# Shaping a minibinder against a Bacillaceae thioesterase domain-containing protein

The binder covers a stretch of β-sheet, neighbouring loops and part of a helix on its target, a thioesterase domain-containing protein from Bacillaceae. This surface is rich in arginine and lysine, with a few acidic residues and a phenylalanine among them.

Target sequence: MEHNNRMNPFRRYLGLKDFKSRDGFFEVRIDIFPDLLNFSGNVHGGVIASLVDMSIGNAVHPVLNENQYSTTVELKINYLKPLNGKTFTARSCLLHKGKTLLVGKADIFNEHDQLVATGTATFMILNKYNKKL

Starting binder sequence: MTIKFEDYGDGYMEVTITDDGQQVSDDIDWDPNADSDLAKREAMLAGLAEAFDMLAELKARSEAKQ

The two are predicted to dock like this:
């Protein structure tokens, strides 16, 4: 509840499993199911991008106070290998904690611990009372 | 160690285990229209078992890095 979004239907649809280690890394694992695959039987690049974004979002959330939210303003993905099999994992951390901008990275690993994609994202911190008045 | 279940309704809840600065979370789903008391109980037991397996996995990875 505290760091996870309570009424997030997309997260529920994907069935994400969350891991947080003592050293501060965030990991998200997903079980691969048919809806995630392209015609070649590989996980769709858009799904991978979503996991990069959401995994970095897990690292962003604890930085925000109750009057703040964030939005992704930049997302870049390098797709290195095809992704298939039974599961994959996104591992994330923050690279920069600024007053307005947070920058994070996430790496995507297949079930054999091979790196299949890497990404970065920039999140902008916004105040709930200042947005477009 | 703490174990927290959060029930969101409509056959959906989340289990979180926190132990020694490590944390795992997983979603639990059941059909709210079936025999919901039995279905809910079975889903909770299965979800808790999975969450403990996840925690064991996380602990094993931390030990292997040492």
């Amino acid at each position: 509840m505290e760091h996870n979004n309570r009424m997030n239907p997309f997260r529920r649809y994907l069935g994400l499993k969350d891991f947080k280690s003592r050293d501060g890394f965030f990991e998200v694992r997903i079980d691969i199911f048919p809806d995630l695959l392209n015609f070649s039987g590989n996980v769709h690049g858009g799904v991978i991008a979503s996991l990069v974004d959401m995994s970095i979002g897990n690292a962003v959330h604890p930085v925000l106070n109750e009057n703040q939210y964030s939005t992704t303003v930049e997302l870049k993905i390098n797709y290195l290998k095809p992704l298939n099999g039974k599961t994959f994992t996104a591992r994330s951390c923050l690279l920069h904690k600024g007053k307005t901008l947070l920058v994070g990275k996430a790496d995507i690993f297949n079930e054999h611990d091979q790196l299949v994609a890497t990404g970065t994202a920039t999140f902008m911190i916004l105040n709930k009372y200042n947005k477009k008045l | 160690m703490t174990i927290k279940f959060e029930d969101y309704g409509d056959g959906y809840m989340e289990v979180t285990i926190t132990d020694d600065g490590q944390q795992v979370s997983d979603d639990i789903d059941w059909d709210p229209n079936a025999d919901s008391d039995l279905a809910k109980r079975e889903a909770m037991l299965a979800g808790l078992a999975e969450a403990f397996d996840m925690l064991a996995e996380l602990k094993a990875r931390s030990e292997a890095k040492q």

The 66-residue binder pairs its third strand with a target strand and lays its helix alongside. All structures and binding outcomes here come from computation, with no experimental measurement behind them.

Each design is compared with the working design, the best one so far. Mutations are always in the binder, and target residues are identified as such.

## 1. Y8→Q, Y12→E and E57→Y

Binder strand residues Y8 and Y12 rest against target R6 and R12, while helix residue E57 forms a salt bridge with target R29. What happens when all three change?

Prediction: The design scores far below the starting binder and has no reliable bound arrangement. Each old side chain met an arginine, so losing those partnerships may be the cause, though their effects cannot be separated.

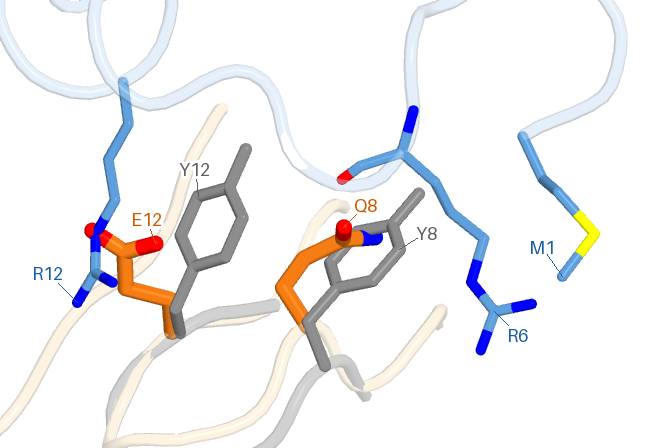
Y12→E and Y8→Q overlaid on the earlier pose near target M1, R6 and R12, with old side chains gray, new ones orange and target residues blue. Each close-up shows one of several predicted models, with close polar atoms joined by dashes; the text goes by what most predictions agree on, which may be fewer bonds.

## 2. Q22→Y, Q23→E and S62→E

On the third strand, Q22 touches target S21 and R22, and Q23 shares a backbone hydrogen bond with target K20. Helix residue S62 has no lasting partner. How do a tyrosine and two acids fare here?

Prediction: The mutations are predicted to be neutral and are not kept. Y22 and E23 preserve the old contacts, and binder D26 gains a salt bridge with target K17. E62 reaches target S21 but sits near target D23, where repulsion may offset any gain.

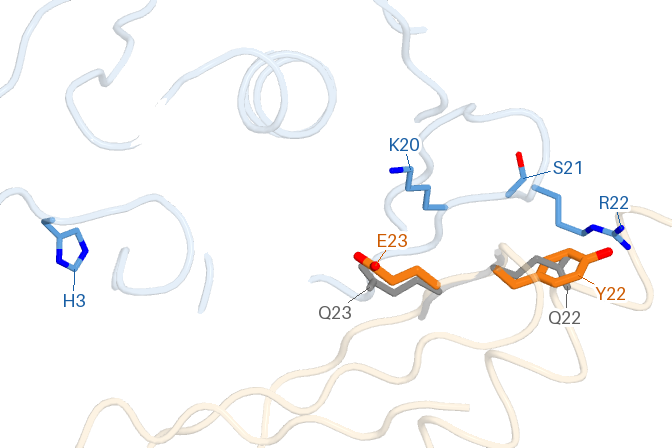
Q23→E and Q22→Y beside target H3, K20, S21 and R22.

## 3. D20→Q, G21→W and V24→H

Loop residue D20 holds target R22 through a salt bridge and a backbone hydrogen bond, G21 grazes target K20 to R22, and strand residue V24 leans on target F19. What follows from replacing them?

Prediction: This is expected to be a much weaker binder, and its placement is uncertain. Tryptophan may strain a turn suited to glycine, while the other mutations remove a charge pair and make a hydrophobic contact more polar.

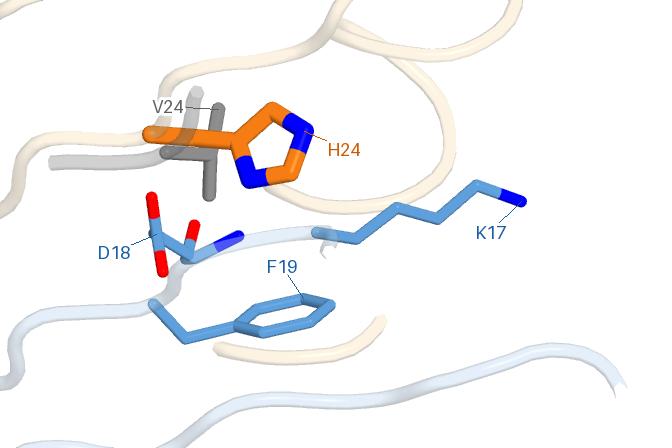
V24→H overlaid on the earlier pose near target K17, D18 and F19.

## 4. D20→W, G21→Q and Q23→W

Binder D20 pairs with target R22, G21 brushes the same region, and Q23 bonds to the backbone of target K20. What do larger side chains do here?

Prediction: The set is predicted to be strongly deleterious, leaving no trustworthy complex. As in design 3, both D20 and G21 are replaced, which suggests a sensitive loop without showing which residue matters.

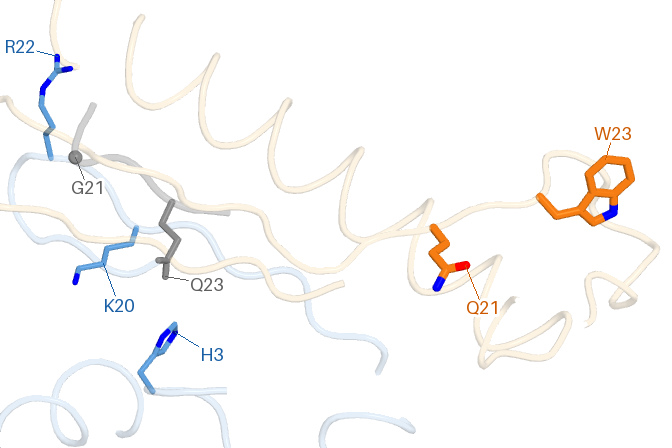
Q23→W and G21→Q overlaid on the earlier pose near target H3, K20 and R22.

## 5. E6→T and Q23→E

E6, on the first strand, forms a salt bridge with target R6, and Q23 pairs through its backbone with target K20. Does moving an acid from one site to the other matter?

Prediction: The design scores about level with the working design, which stays. T6 lets go of the target, E23 keeps the backbone bond, and binder K59 comes near the like charge of target R22. The E6 salt bridge appears dispensable.

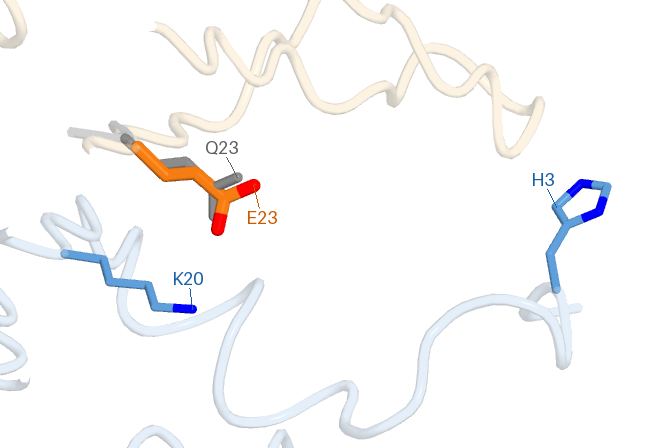
Q23→E with target H3 and K20.

## 6. G21→W, V24→W and S25→N

Binder G21 skims target K20 to R22, V24 contacts target F19, and S25 bonds backbone to backbone with target D18. How does the pairing strand respond to added bulk?

Prediction: The modelled interaction gets much weaker, with no dependable docking. A tryptophan in the turn or against target F19 could crowd the paired strands apart.

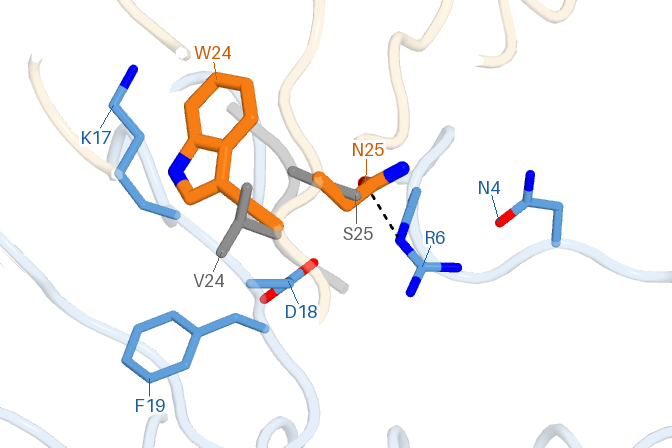
S25→N and V24→W among target N4, R6, K17, D18 and F19.

## 7. Q22→L and Q23→E

Binder Q22 lies against target S21 and R22, next to the backbone bond between Q23 and target K20. What do leucine and glutamate change?

Prediction: The effect is predicted to be neutral, so the starting binder remains the working design. Both positions keep their contacts, although binder Y8 leaves target R6. Backbone bonding needs no particular side chain, which probably explains the tolerance of E23.

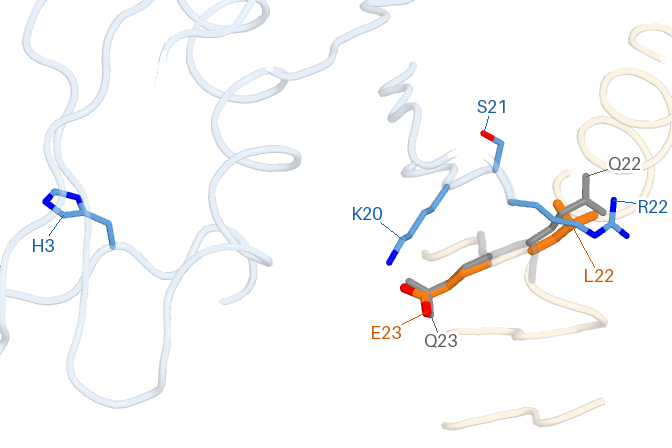
Q22→L and Q23→E near target H3, K20, S21 and R22.

## 8. E50→G and L58→F

In the helix, E50 touches target K17, and L58 sits against target F19 and S21. What comes of removing one side chain and making the other aromatic?

Prediction: The pair is predicted to be beneficial, and both mutations enter the working design. F58 spans target F19, K20 and S21. G50 makes no lasting contact, while binder D26 gains a salt bridge with target K17. The broader ring plausibly covers the sheet better, but neither mutation is tested alone.

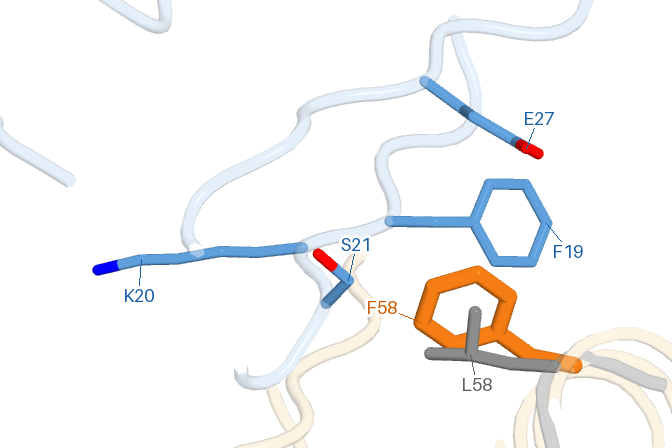
L58→F with target F19, K20, S21 and E27.

## 9. E6→T, D26→E and R61→H

Binder E6 now has no regular partner, and D26 pairs with target K17. Helix residue R61 bridges to target E27, close to target R29 and R91. What happens when these charged residues change?

Prediction: The design scores far below the working design and cannot be placed reliably. Since T6 is tolerated in design 5, suspicion falls on the longer E26 or on H61, which is shorter than arginine and mostly uncharged.

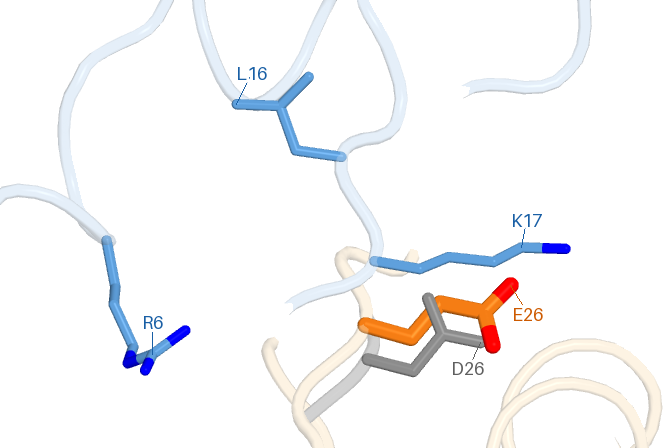
D26→E beside target R6, L16 and K17.

## 10. Y8→T and M54→W

Binder Y8 contacts target R6 and M7, and helix residue M54 nestles against target K17 and F19. What if the first shrinks and the second grows?

Prediction: A much weaker binder is expected, with no convincing bound position. The Y8 contact with target R6 disappears harmlessly in design 7, so rigid tryptophan crowding the space of flexible methionine seems the likelier cause.

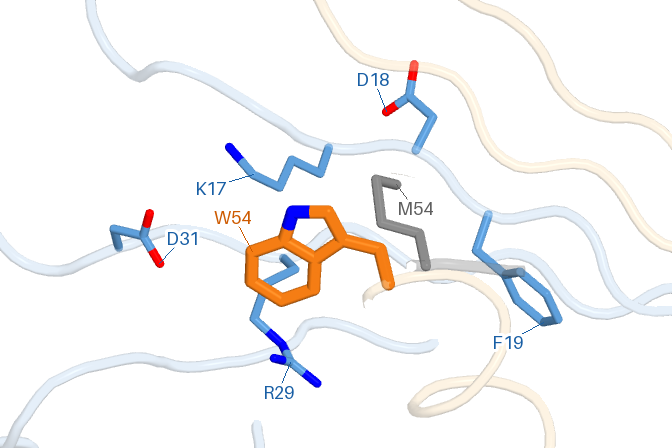
M54→W among target K17, D18, F19, R29 and D31.

## 11. Q23→E, D27→P and S36→P

Binder Q23 bonds to the backbone of target K20, strand residue D27 lightly touches target R12 and G15, and helix residue S36 has no settled contact. How do an acid and two prolines fare?

Prediction: The modelled interaction is about as strong as before, and nothing is carried forward. E23 keeps its bond, P27 rests on target G15, and P36 stays unengaged. Among other shifts, binder E14 gains a salt bridge with target R11 as D26 loses its own with target K17, so gains and losses may cancel.

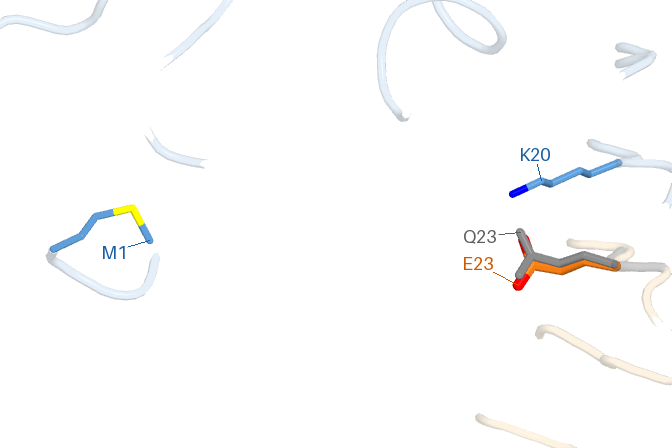
Q23→E near target M1 and K20.

## 12. Y12→E, D27→L and E57→H

Binder Y12 lies along target R12, D27 grazes target R12 and G15, and E57 pairs with target R29. What is the effect of exchanging them?

Prediction: These mutations are predicted to be highly deleterious, and no credible complex emerges. The result echoes design 1, which also replaces Y12 and E57, suggesting that at least one of their arginine contacts matters.

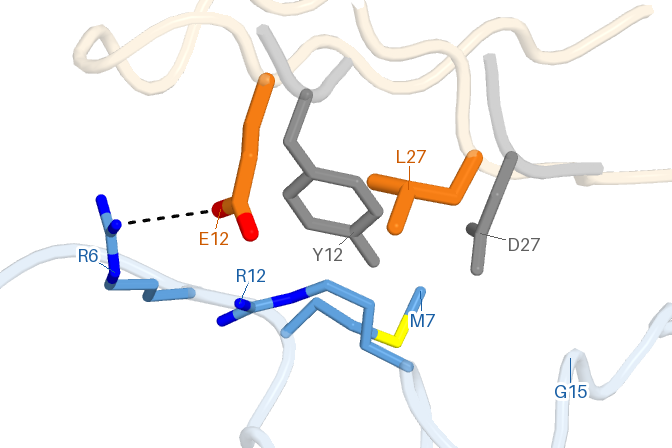
Y12→E and D27→L with target R6, M7, R12 and G15.

## 13. D27→L, F58→G and R61→K

Binder D27 brushes target R12 and G15, F58 covers target F19 to S21, and R61 bridges to target E27. How does this combination compare?

Prediction: It scores far below the working design, with an uncertain bound arrangement. Glycine removes the ring and tends to destabilize helices, making it a plausible cause, though L27 and K61 may contribute.

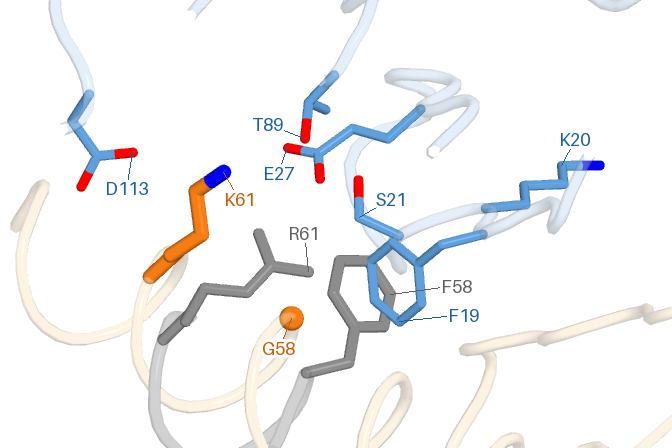
R61→K and F58→G near target F19, K20, S21, E27, T89 and D113.

## 14. D27→P, S62→E and K65→R

Binder D27 skims target R12 and G15, while S62 and K65, near the helix end, have no consistent partners. What do these substitutions bring?

Prediction: The modelled interaction gets much stronger, and all three join the working design. P27 contacts target G15 and L16. E62 forms a salt bridge with target R91, and R65 with target E27, although each also neighbours a like charge. Binder E14 pairs with target R11, and D26 loosens from target K17.

P27 and E62 each appear earlier in neutral designs, so the gain may need R65 or the combination, with an acid and a base on the helix matching the opposite pair on the target.

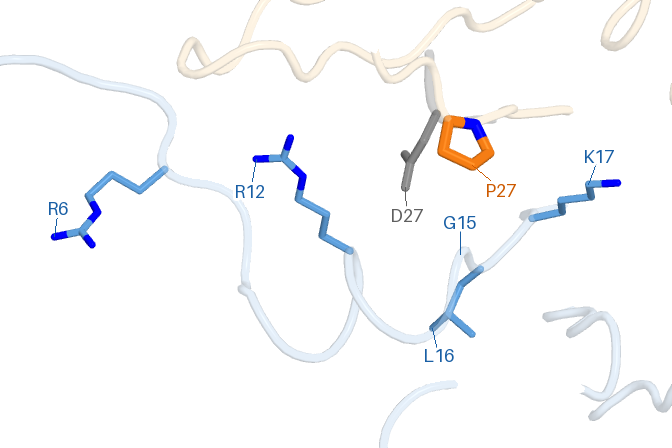
D27→P beside target R6, R12, G15, L16 and K17.

## 15. Q22→Y and F58→R

Binder Q22 touches target R22, and F58 lies across target F19 to S21. What if the strand gains a ring and the helix trades one for a charge?

Prediction: The result is expected to be a weaker binder. Y22 contacts target F19, S21 and R22, hydrogen bonding to the last. R58 still touches target F19 and bridges to target E27, but approaches target R29. Binder R61 loses target E27, and M54 loses target F19, so arginine seems to disrupt its neighbours' contacts.

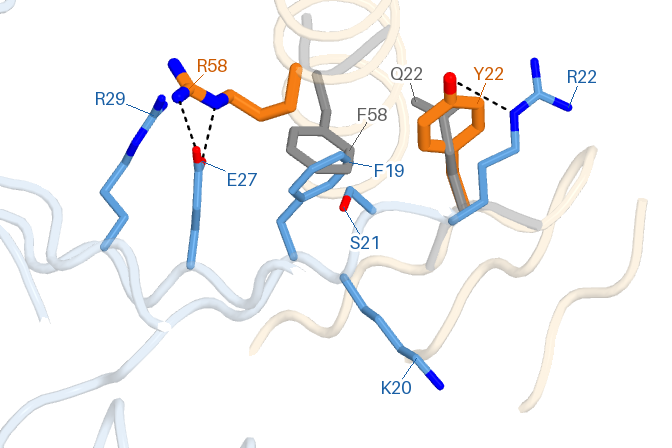
F58→R and Q22→Y with target F19, K20, S21, R22, E27 and R29.

## 16. Y12→F and F58→E

Binder Y12 rests on target M7 and R12, and F58 on target F19 to S21. What follows from removing a hydroxyl and introducing an acid?

Prediction: The modelled interaction becomes far weaker. F12 retains target R12, but E58 gives up the ring's contacts and sits near acidic target E27. Binder E62 switches from target R91 to target R22. Lost packing and repulsion at position 58 are the likeliest explanation.

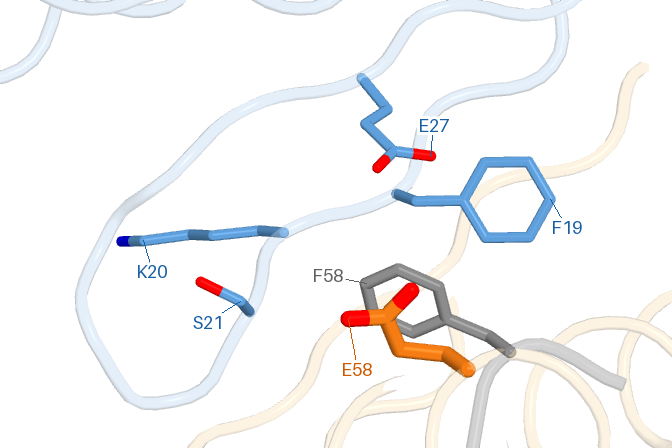
F58→E near target F19, K20, S21 and E27.

## 17. D20→Y and R65→L

Binder D20 makes a backbone hydrogen bond to target R22, while R65 bridges to target E27 and leans on target R91. How do uncharged replacements perform?

Prediction: Together they are predicted to be strongly deleterious. Y20 only grazes target R22, L65 has no stable partner, and binder E62 loses its bridge to target R91. E62 and R65 may therefore work as a unit, though the loop mutation could also hurt.

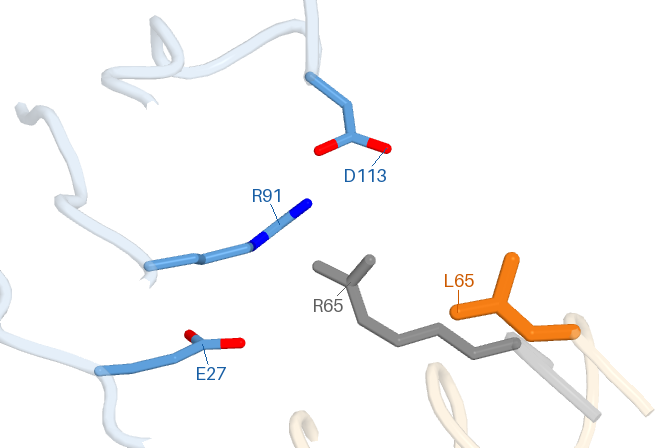
R65→L with target E27, R91 and D113.

## 18. E14→R, Q22→Y and D26→T

E14, on the second strand, touches target M7 and pairs with target R11. Binder Q22 contacts target R22, and D26 hardly reaches target K17. What does this set, including a charge reversal, do?

Prediction: It scores above the working design and replaces it. R14 bridges to target D18 and hydrogen bonds to the backbone of target L16, despite nearby target R11. Y22 lies against target S21 and R22, hydrogen bonding to the latter, while T26 remains marginal. Binder G21 takes over from D20 in backbone bonding to target R22. Added bonds along the target strand plausibly explain the gain, though no mutation is isolated.

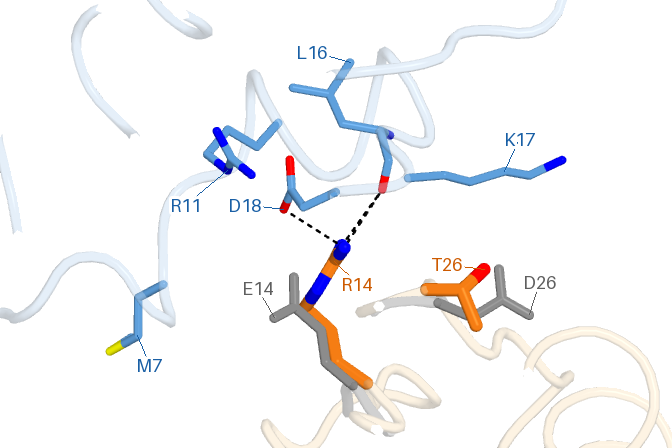
E14→R and D26→T among target M7, R11, L16, K17 and D18.

## The resulting binder

Design 18 is the best overall and is expected to be a much stronger binder than the start. It carries E14→R, Q22→Y, D26→T, D27→P, E50→G, L58→F, S62→E and K65→R.

Final binder sequence: MTIKFEDYGDGYMRVTITDDGYQVSTPIDWDPNADSDLAKREAMLAGLAGAFDMLAEFKAREEARQ

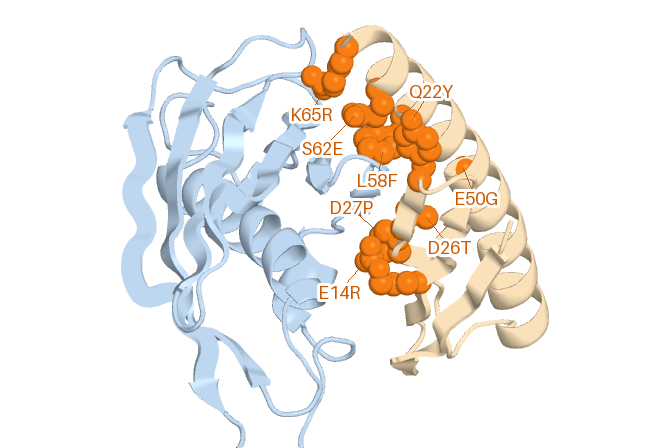
The whole final complex, with the target pale blue, the binder pale orange and side chains that differ from the start as orange spheres.

## What this target wants from a binder

The predictions favor a paired strand, with the backbones of binder G21, Q23 and S25 bonded to target R22, K20 and D18. Beside it, they favor hydrophobic cover for target F19: compact V24, flexible M54 and aromatic F58. Binder Y12 against target R12 and P27 against target G15 extend the contact.

Around this core, the favored charges match their local partners. Binder D20, D29, E57 and E62 meet target R22, R12, R29 and R91, respectively. Binder R14 meets target D18, while R61 and R65 share target E27. Binder positions 6, 22 and 23 appear more forgiving.

Because mutations come in groups, the cautions are inferences. The predictions favor avoiding bulky replacements in the D20–G21 turn, tryptophan at binder positions 24 or 54, glycine or a charge at 58, and combinations that strip away the ring at 12 or the salt bridges of the helix.